Designing a minibinder for RsmD, step by step

The target is 16S rRNA (guanine(966)-N(2))-methyltransferase RsmD from a Rhodothermales bacterium.

Target sequence: MRIIAGSLKRRTLSIPKGLDVRPTTDRVREAVFSWIVSRVDLEGLNVLDLFAGSGALAFEAISRGADEALLVEKSPRIADVIRQNADHLGISDQVRVASADALTWLGRSSAQFDLVFADPPYDYPDFESLPDAVLSRLTPDGILILEHGKPGQYEEHPQLVDQRRYGRTNVAFFRPDADTEEIAEDT

Starting binder sequence: PPSDYRMSERDARFLLHRARKRGAPTDPGEVLRFLRDPANADLVAPFDEDAGPEDVIDAFIAVFEALQ

Co-folded model of the target and the binder:
């Protein structure tokens, strides 16, 4: 796995062996960042990766100009691999890894972020509540990028501003102050 | 009495990075005053699951002096 663009372009990441880590494909990651950069200048932004895995999304954001990233990863062994990748890339001072459950961490933290990535495991039990849990941690112009597998999952969510489908992967995009029509009249 | 919370060198470097980007001074006594200023309370927010803000700042200063 490697960084696609920016100051760390073509640098490689070590991927943890033998765990339920589902790295975003290069195609999906490229498409997600194409969506982001057409709407947002990444320079100076603070990033959160709630289900970090390899750290690929957060490291890509830093490579493209984001100032810092906080990565939440429940497995201490996977968290150590993320730290080693940050060391190898020379960005350790811009990266913090919290070994924690994503929703527990969100419930205990008051930190705010400009860009939040969430790629939970496919059987994650709290998909329905996840966007609302994150939206309170977005800055006013912040964006949540949420990967999921169920078409139409967030179709009626008032803060949903876009969604894209890449094979079996769905990506939903949320803003805290989305200008959407009232959804309730369609149900 | 001192907190049980201890900050790793990695976390201290991360917080220092945040503080420097916000314009924190280089003098150790001024860094402490800077972090305790309510206008800068968000700088320690990424650590608030670990300890209260006073404990985070105290732990940071102990490591920060060692990083000099």

Every structure and outcome described here is computed, and none rests on a measurement.

1. Should we expect F47M to leave the starting design's binding intact, or alter it? Result: it is predicted to alter it, much for the worse. The binder's Phe47, in helix 3, lies against the target's Arg96, and with methionine there the binder cannot be placed reliably on the target. A flat aromatic ring probably supports the arginine better than a flexible chain does. The starting design remains the baseline, the design on which the next change is made.

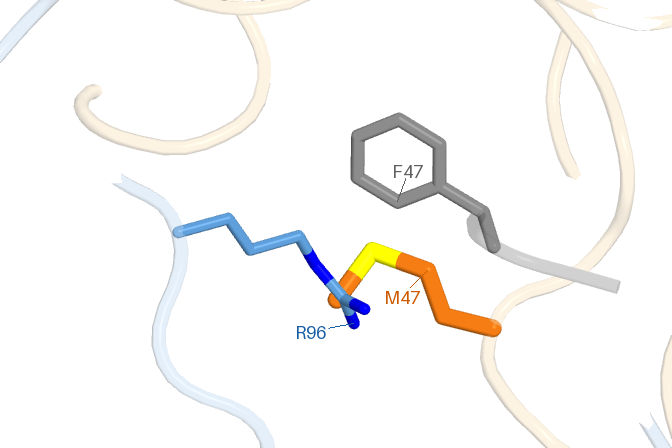
F47M overlaid on the earlier pose beside target Arg96, with the old side chain in gray, the new one in orange and the target in blue. The close-ups each come from a single predicted structure, whose polar contacts are dashed; the text follows the consensus of the predictions, so the two can differ.

2. Should R18I/P46A be considered a gain-of-binding variant? Result: no, it loses predicted binding, and neither change is kept. In the binder's helix 1, Arg18 forms a salt bridge with target Glu68; isoleucine still touches that residue but cannot pair with its charge. In helix 3, Ala46 rests on target Ala111, and the backbone hydrogen bond to target Arg96 passes from position 46 to Phe47. Binder Asp48 also trades target Ser109 for a salt bridge with Arg96. Either the missing charge or this rearrangement could be responsible.

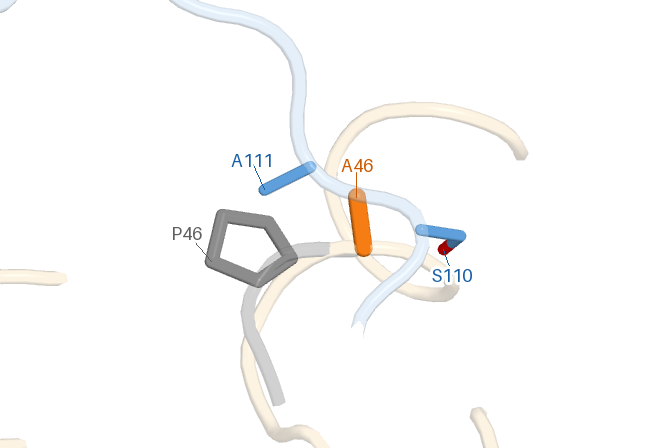
P46A near target Ser110 and Ala111, with the earlier binder overlaid on the new pose.

3. Would the A45L variant bind the target less well than the baseline? Result: yes, far less well in the prediction. The binder's Ala45, in helix 3, sits against target Ala111, whereas the leucine variant has no dependable bound arrangement. The likely reading is that the two proteins come close enough here to admit a methyl group and little more. Ala45 stays.

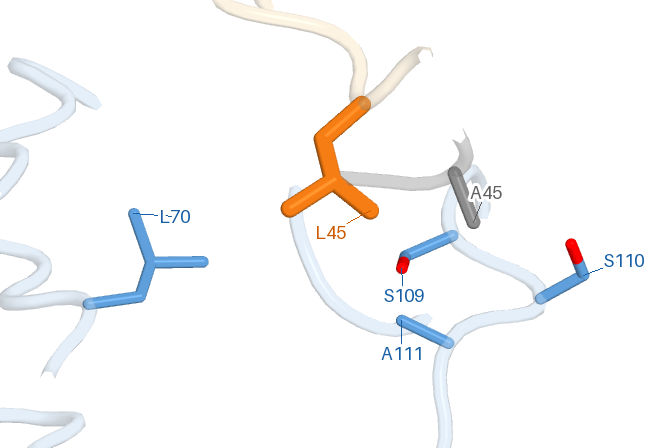
A45L among target Leu70, Ser109, Ser110 and Ala111.

4. How does P46A/D48Q compare with the baseline? Result: it is predicted to underperform by a wide margin and is dropped. In the baseline, the backbone of binder Pro46 hydrogen-bonds to target Arg96, while Asp48, also in helix 3, hydrogen-bonds to Ser109 and Ser110 in a target loop. The variant gives no trustworthy complex. Since Ala46 still allowed one in step 2, suspicion falls on losing the acid at position 48, although D48Q is not tested alone.

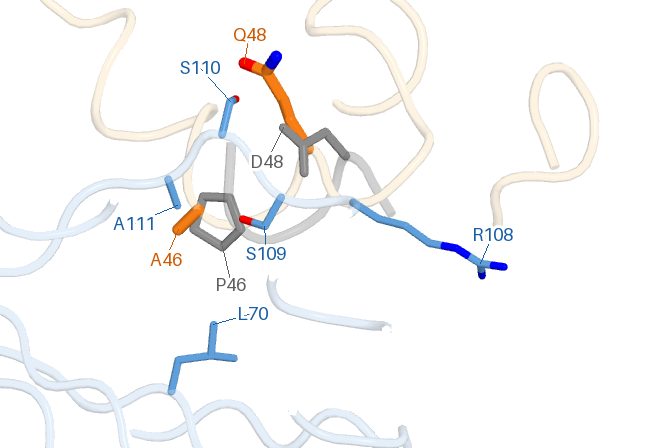
P46A/D48Q with target Leu70 and the stretch from Arg108 to Ala111.

5. Is F14L/A45T/E49Y an upgrade over the baseline for binding? Result: no, it is a large predicted downgrade, and the baseline stands. Binder Phe14, in helix 1, spreads across target Glu68, Gln94, Val95 and Arg96, while binder Ala45 and Glu49 touch target Ala111 and Trp105, respectively. The variant's placement is too uncertain to give new contacts. Leucine may cover too little surface, or threonine may crowd position 45, but the three effects cannot be separated.

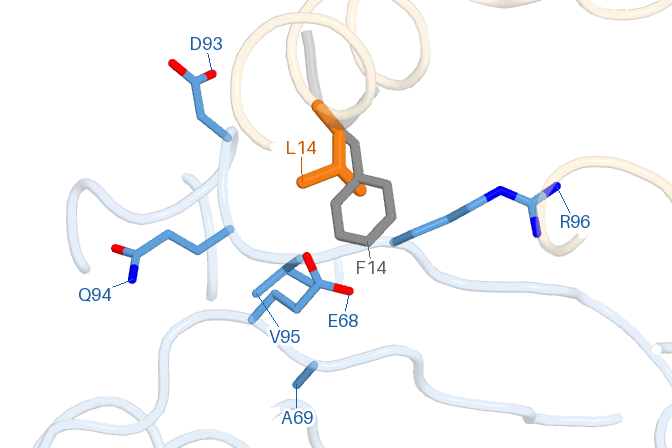
F14L overlaid on the earlier pose, near target Glu68, Gln94, Val95 and Arg96.

6. Should we expect R18Y/K21L to preserve binding, or shift it? Result: predicted binding shifts sharply for the worse, so both changes are discarded. The binder's Arg18 and Lys21 reach from helix 1 to form salt bridges with target Glu68 and Asp67, respectively. With both charges gone, no convincing complex emerges. Together with step 2, this suggests that the acidic patch prefers positive partners to aromatic or aliphatic ones.

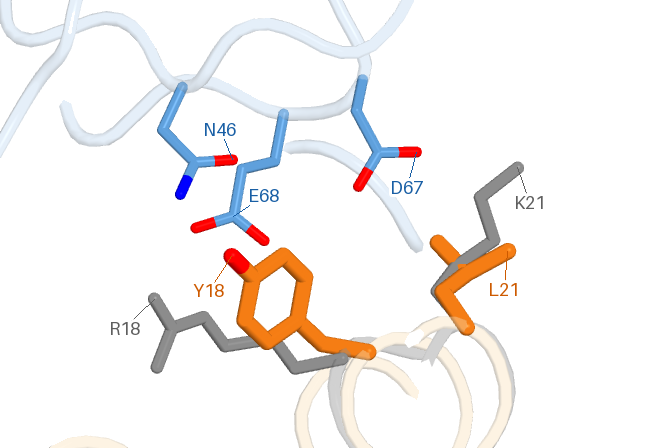
R18Y/K21L overlaid on the earlier pose, beside target Asn46, Asp67 and Glu68.

7. Does R13K/D48G count as a gain-of-binding variant? Result: no, it loses a great deal of predicted binding and is set aside. Binder Arg13, in helix 1, only grazes target Asp93, and lysine preserves its charge. Glycine removes the whole side chain of Asp48, which engages target Ser109 and Ser110, and may also loosen helix 3. The variant has no well-defined position on the target. D48G seems the likelier cause, though R13K cannot be excluded.

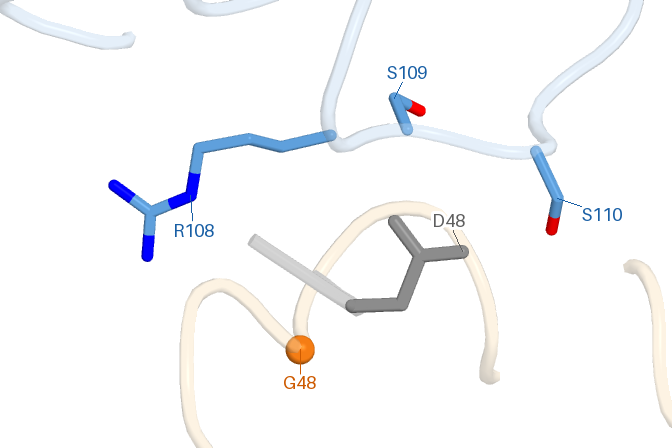
D48G overlaid on the earlier pose, next to target Arg108, Ser109 and Ser110.

8. Would the D48E variant bind less well than the baseline? Result: no, it is predicted to bind better, and it becomes the baseline. Binder Glu48 keeps a hydrogen bond to target Ser110 but gives up the aspartate's contacts with Ser109, which now forms a backbone hydrogen bond with binder Ala45. Glutamate carries the same charge on a chain one methylene longer, and that reach may let helix 3 settle more comfortably against the loop.

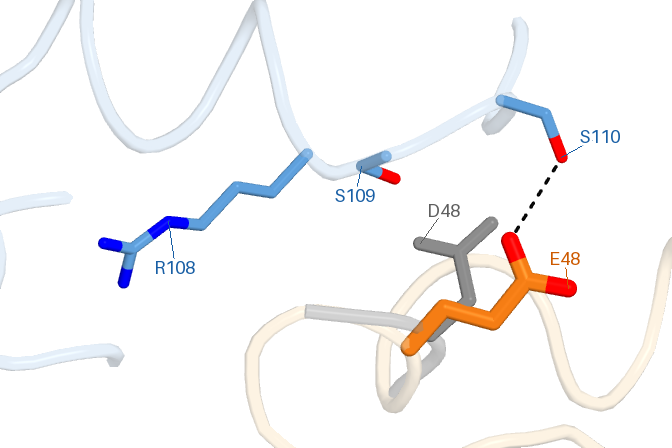
D48E beside target Arg108, Ser109 and Ser110.

9. How does R33A affect the binder relative to the baseline? Result: it probably matches the baseline in predicted binding. Position 33 lies in the binder's helix 2, where neither arginine nor alanine makes lasting contact with the target. Elsewhere, binder Glu49 comes to touch target Arg108, without evident benefit. The arginine at 33 appears dispensable for the interface, but the change is not carried forward.

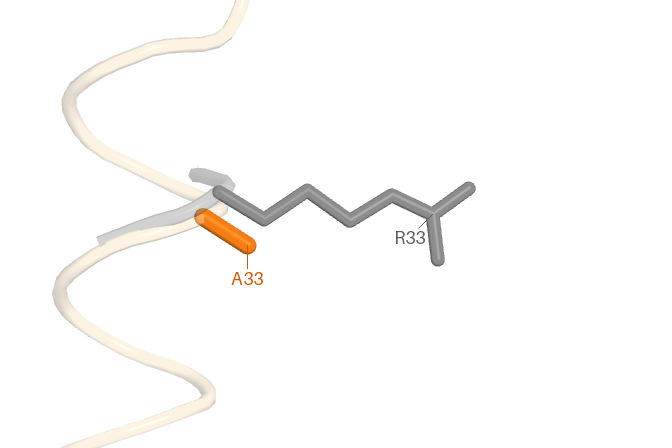
R33A, with no target residue near enough to be shown.

10. Is H17R/P46D an upgrade for binding? Result: no, it is a sideways move in the prediction, and the baseline is unchanged. In binder helix 1, Arg17 replaces the histidine's hydrogen bond to target Asp67 with a salt bridge and still leans on Asp93 and Gln94. Binder Asp46 retains the backbone hydrogen bond to target Arg96 and touches Leu70 instead of Ala111. Both changes may be tolerated, or a gain from one may offset a loss from the other.

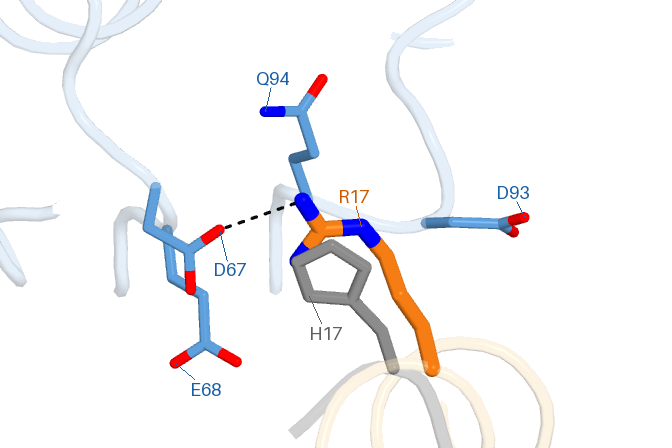
H17R with target Asp67, Glu68, Asp93 and Gln94.

11. Should we expect F14Y/E48R to leave binding as it is, or move it? Result: predicted binding moves a long way for the worse, and the pair is rejected. Binder Tyr14 keeps the phenylalanine's contacts and adds a hydrogen bond to target Glu68. Binder Arg48, however, loses the hydrogen bond to target Ser110 and merely brushes it and Arg108, and the bond between binder Ala45 and target Ser109 disappears. A positive charge near Arg108 plausibly weakens the hold on this loop, though tyrosine may have its own cost.

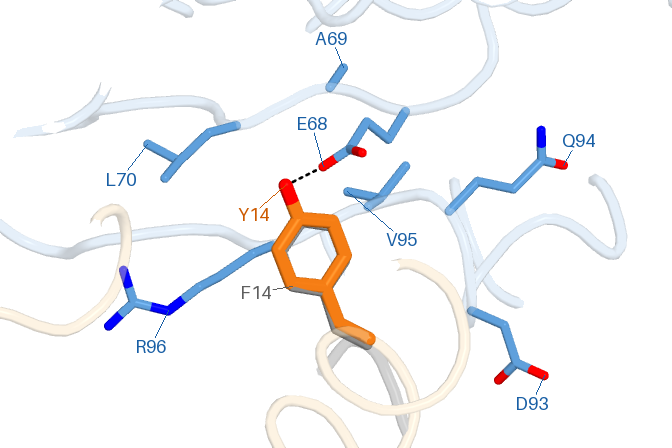
F14Y amid target residues including Glu68, Gln94, Val95 and Arg96.

12. Should E49A/D50E/F64Y be considered a gain-of-binding variant? Result: yes, it gains predicted binding, and all three changes join the baseline. Binder Glu49 had a salt bridge with target Arg96 and a hydrogen bond to Trp105; Ala49 instead rests against Arg108. Binder Glu50 takes over the Arg96 salt bridge, where Asp50 only skimmed Arg108. Position 64, in helix 4, has no persistent target contact with either ring. Arg96 may be better served from position 50, but no single change can be credited.

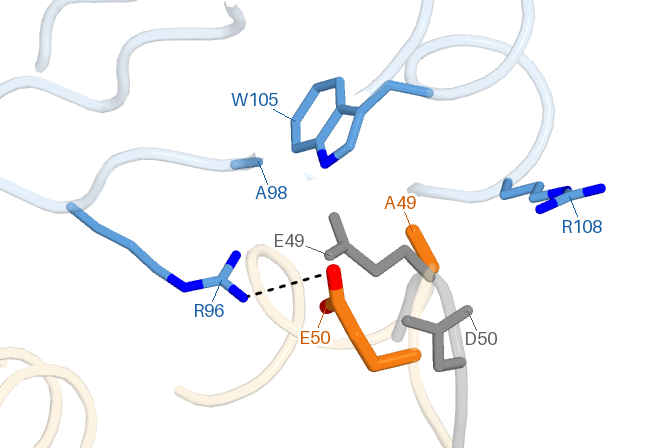
E49A/D50E near target Arg96, Ala98, Trp105 and Arg108.

13. Would the P46K variant bind less well than the baseline? Result: yes, its computed binding is much poorer, so Pro46 stays. Binder Lys46 preserves the backbone hydrogen bond to target Arg96 and gains a salt bridge with Glu68. Yet positions 45 and 46 both leave target Ala111, and the hydrogen bonds from binder Ala45 to target Ser109 and from binder His17 to target Asp67 are lost. The new charge pair apparently cannot repay the disturbance to both helices.

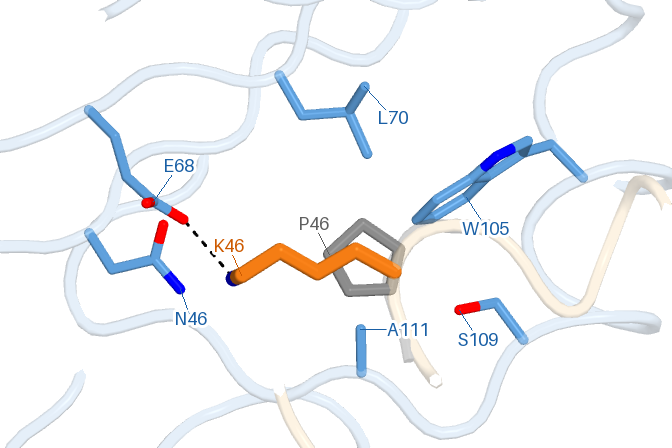
P46K with target Asn46, Glu68, Leu70, Trp105, Ser109 and Ala111.

14. How does A19L/D27E fare against the baseline? Result: it is predicted to outperform the baseline, and both changes are adopted. Binder position 19 is in helix 1 and position 27 is in a loop. Neither has a sustained contact with the target before or after, so the contacts do not explain the gain. Leucine might improve packing within the binder, but that is conjecture, and D27E could matter as much.

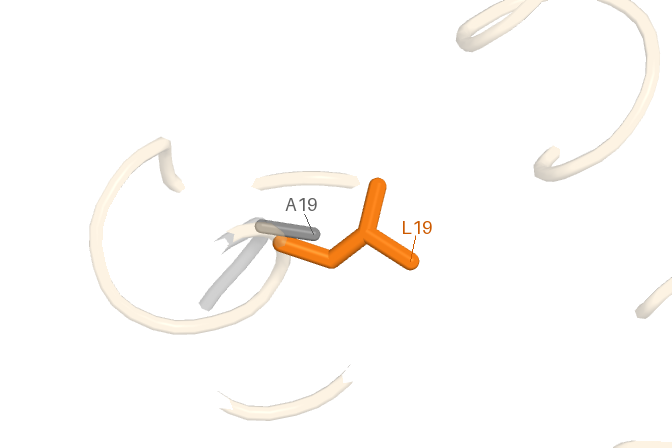
A19L, with no target residue close enough to appear.

15. Is F14W/E48T/E50L an upgrade over the baseline? Result: no, it is a steep downgrade in predicted binding and is not kept. Binder Trp14 covers the same target residues as phenylalanine and adds a hydrogen bond to the Gln94 backbone. Meanwhile, binder Thr48 loses the hydrogen bonding to target Ser110, scarcely reaching it, and Leu50 gives up the salt bridge with target Arg96. Removing the helix 3 acids probably outweighs the added bond, although the larger ring may share the blame.

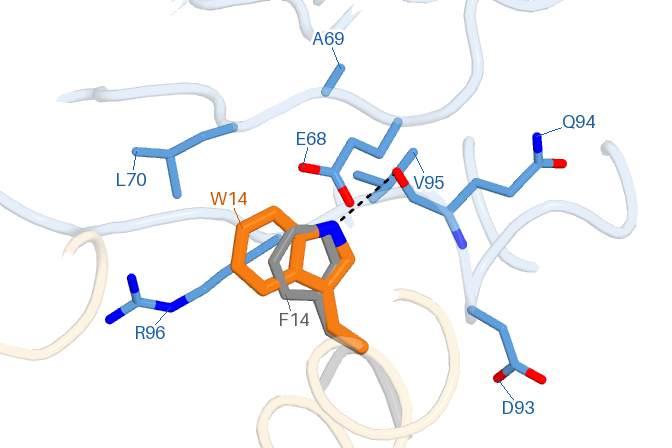
F14W amid target residues including Glu68, Gln94, Val95 and Arg96.

The best design overall is the one from step 14. It carries A19L/D27E/D48E/E49A/D50E/F64Y, has a confidently modelled interface, and is predicted to bind far better than the starting design.

Final binder sequence: PPSDYRMSERDARFLLHRLRKRGAPTEPGEVLRFLRDPANADLVAPFEAEAGPEDVIDAFIAVYEALQ

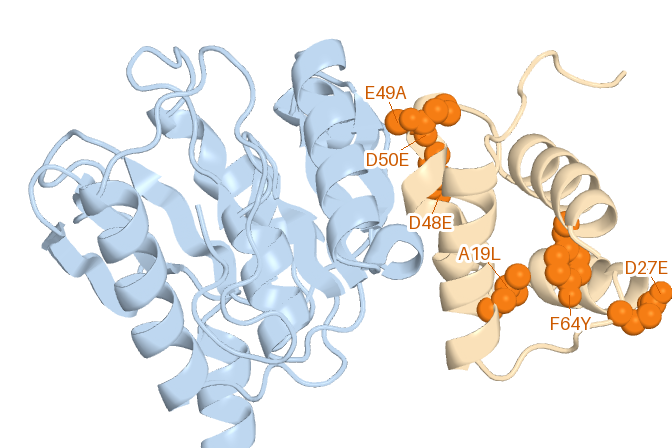
The whole final complex, with the target in pale blue, the binder in pale orange and side chains that differ from the start as orange spheres.

For this target, the predictions favor a binder whose helix 1 surrounds an aromatic ring with complementary charges. Phe14 covers target Glu68 and Gln94 through Arg96. Positive Arg18 and Lys21 pair with target Glu68 and Asp67, and His17 hydrogen-bonds to Asp67, with arginine a possible alternative. Binder Arg10 and Asp11 form salt bridges with target Asp87 and Arg96, though no step tests them.

On helix 3, the predictions favor a small alanine at 45, a backbone hydrogen bond from Pro46 to target Arg96, and phenylalanine at 47 against that same arginine. Glutamate at 48, bonded to target Ser110, is the only improvement traced to a single change. Glutamate at 50, paired with Arg96, is favored in company with Ala49 and Tyr64, and Leu19 with Glu27 helps from outside the interface.

The predictions argue against leucine at 45, lysine at 46 and methionine at 47. With less certainty, since those changes came in groups, they also argue against removing the positive charges at 18 and 21 or the acids at 48 and 50. An extra hydrogen bond or salt bridge brings no net predicted gain in any variant here that also loosens the binder's hold on the target loop from Ser109 to Ala111.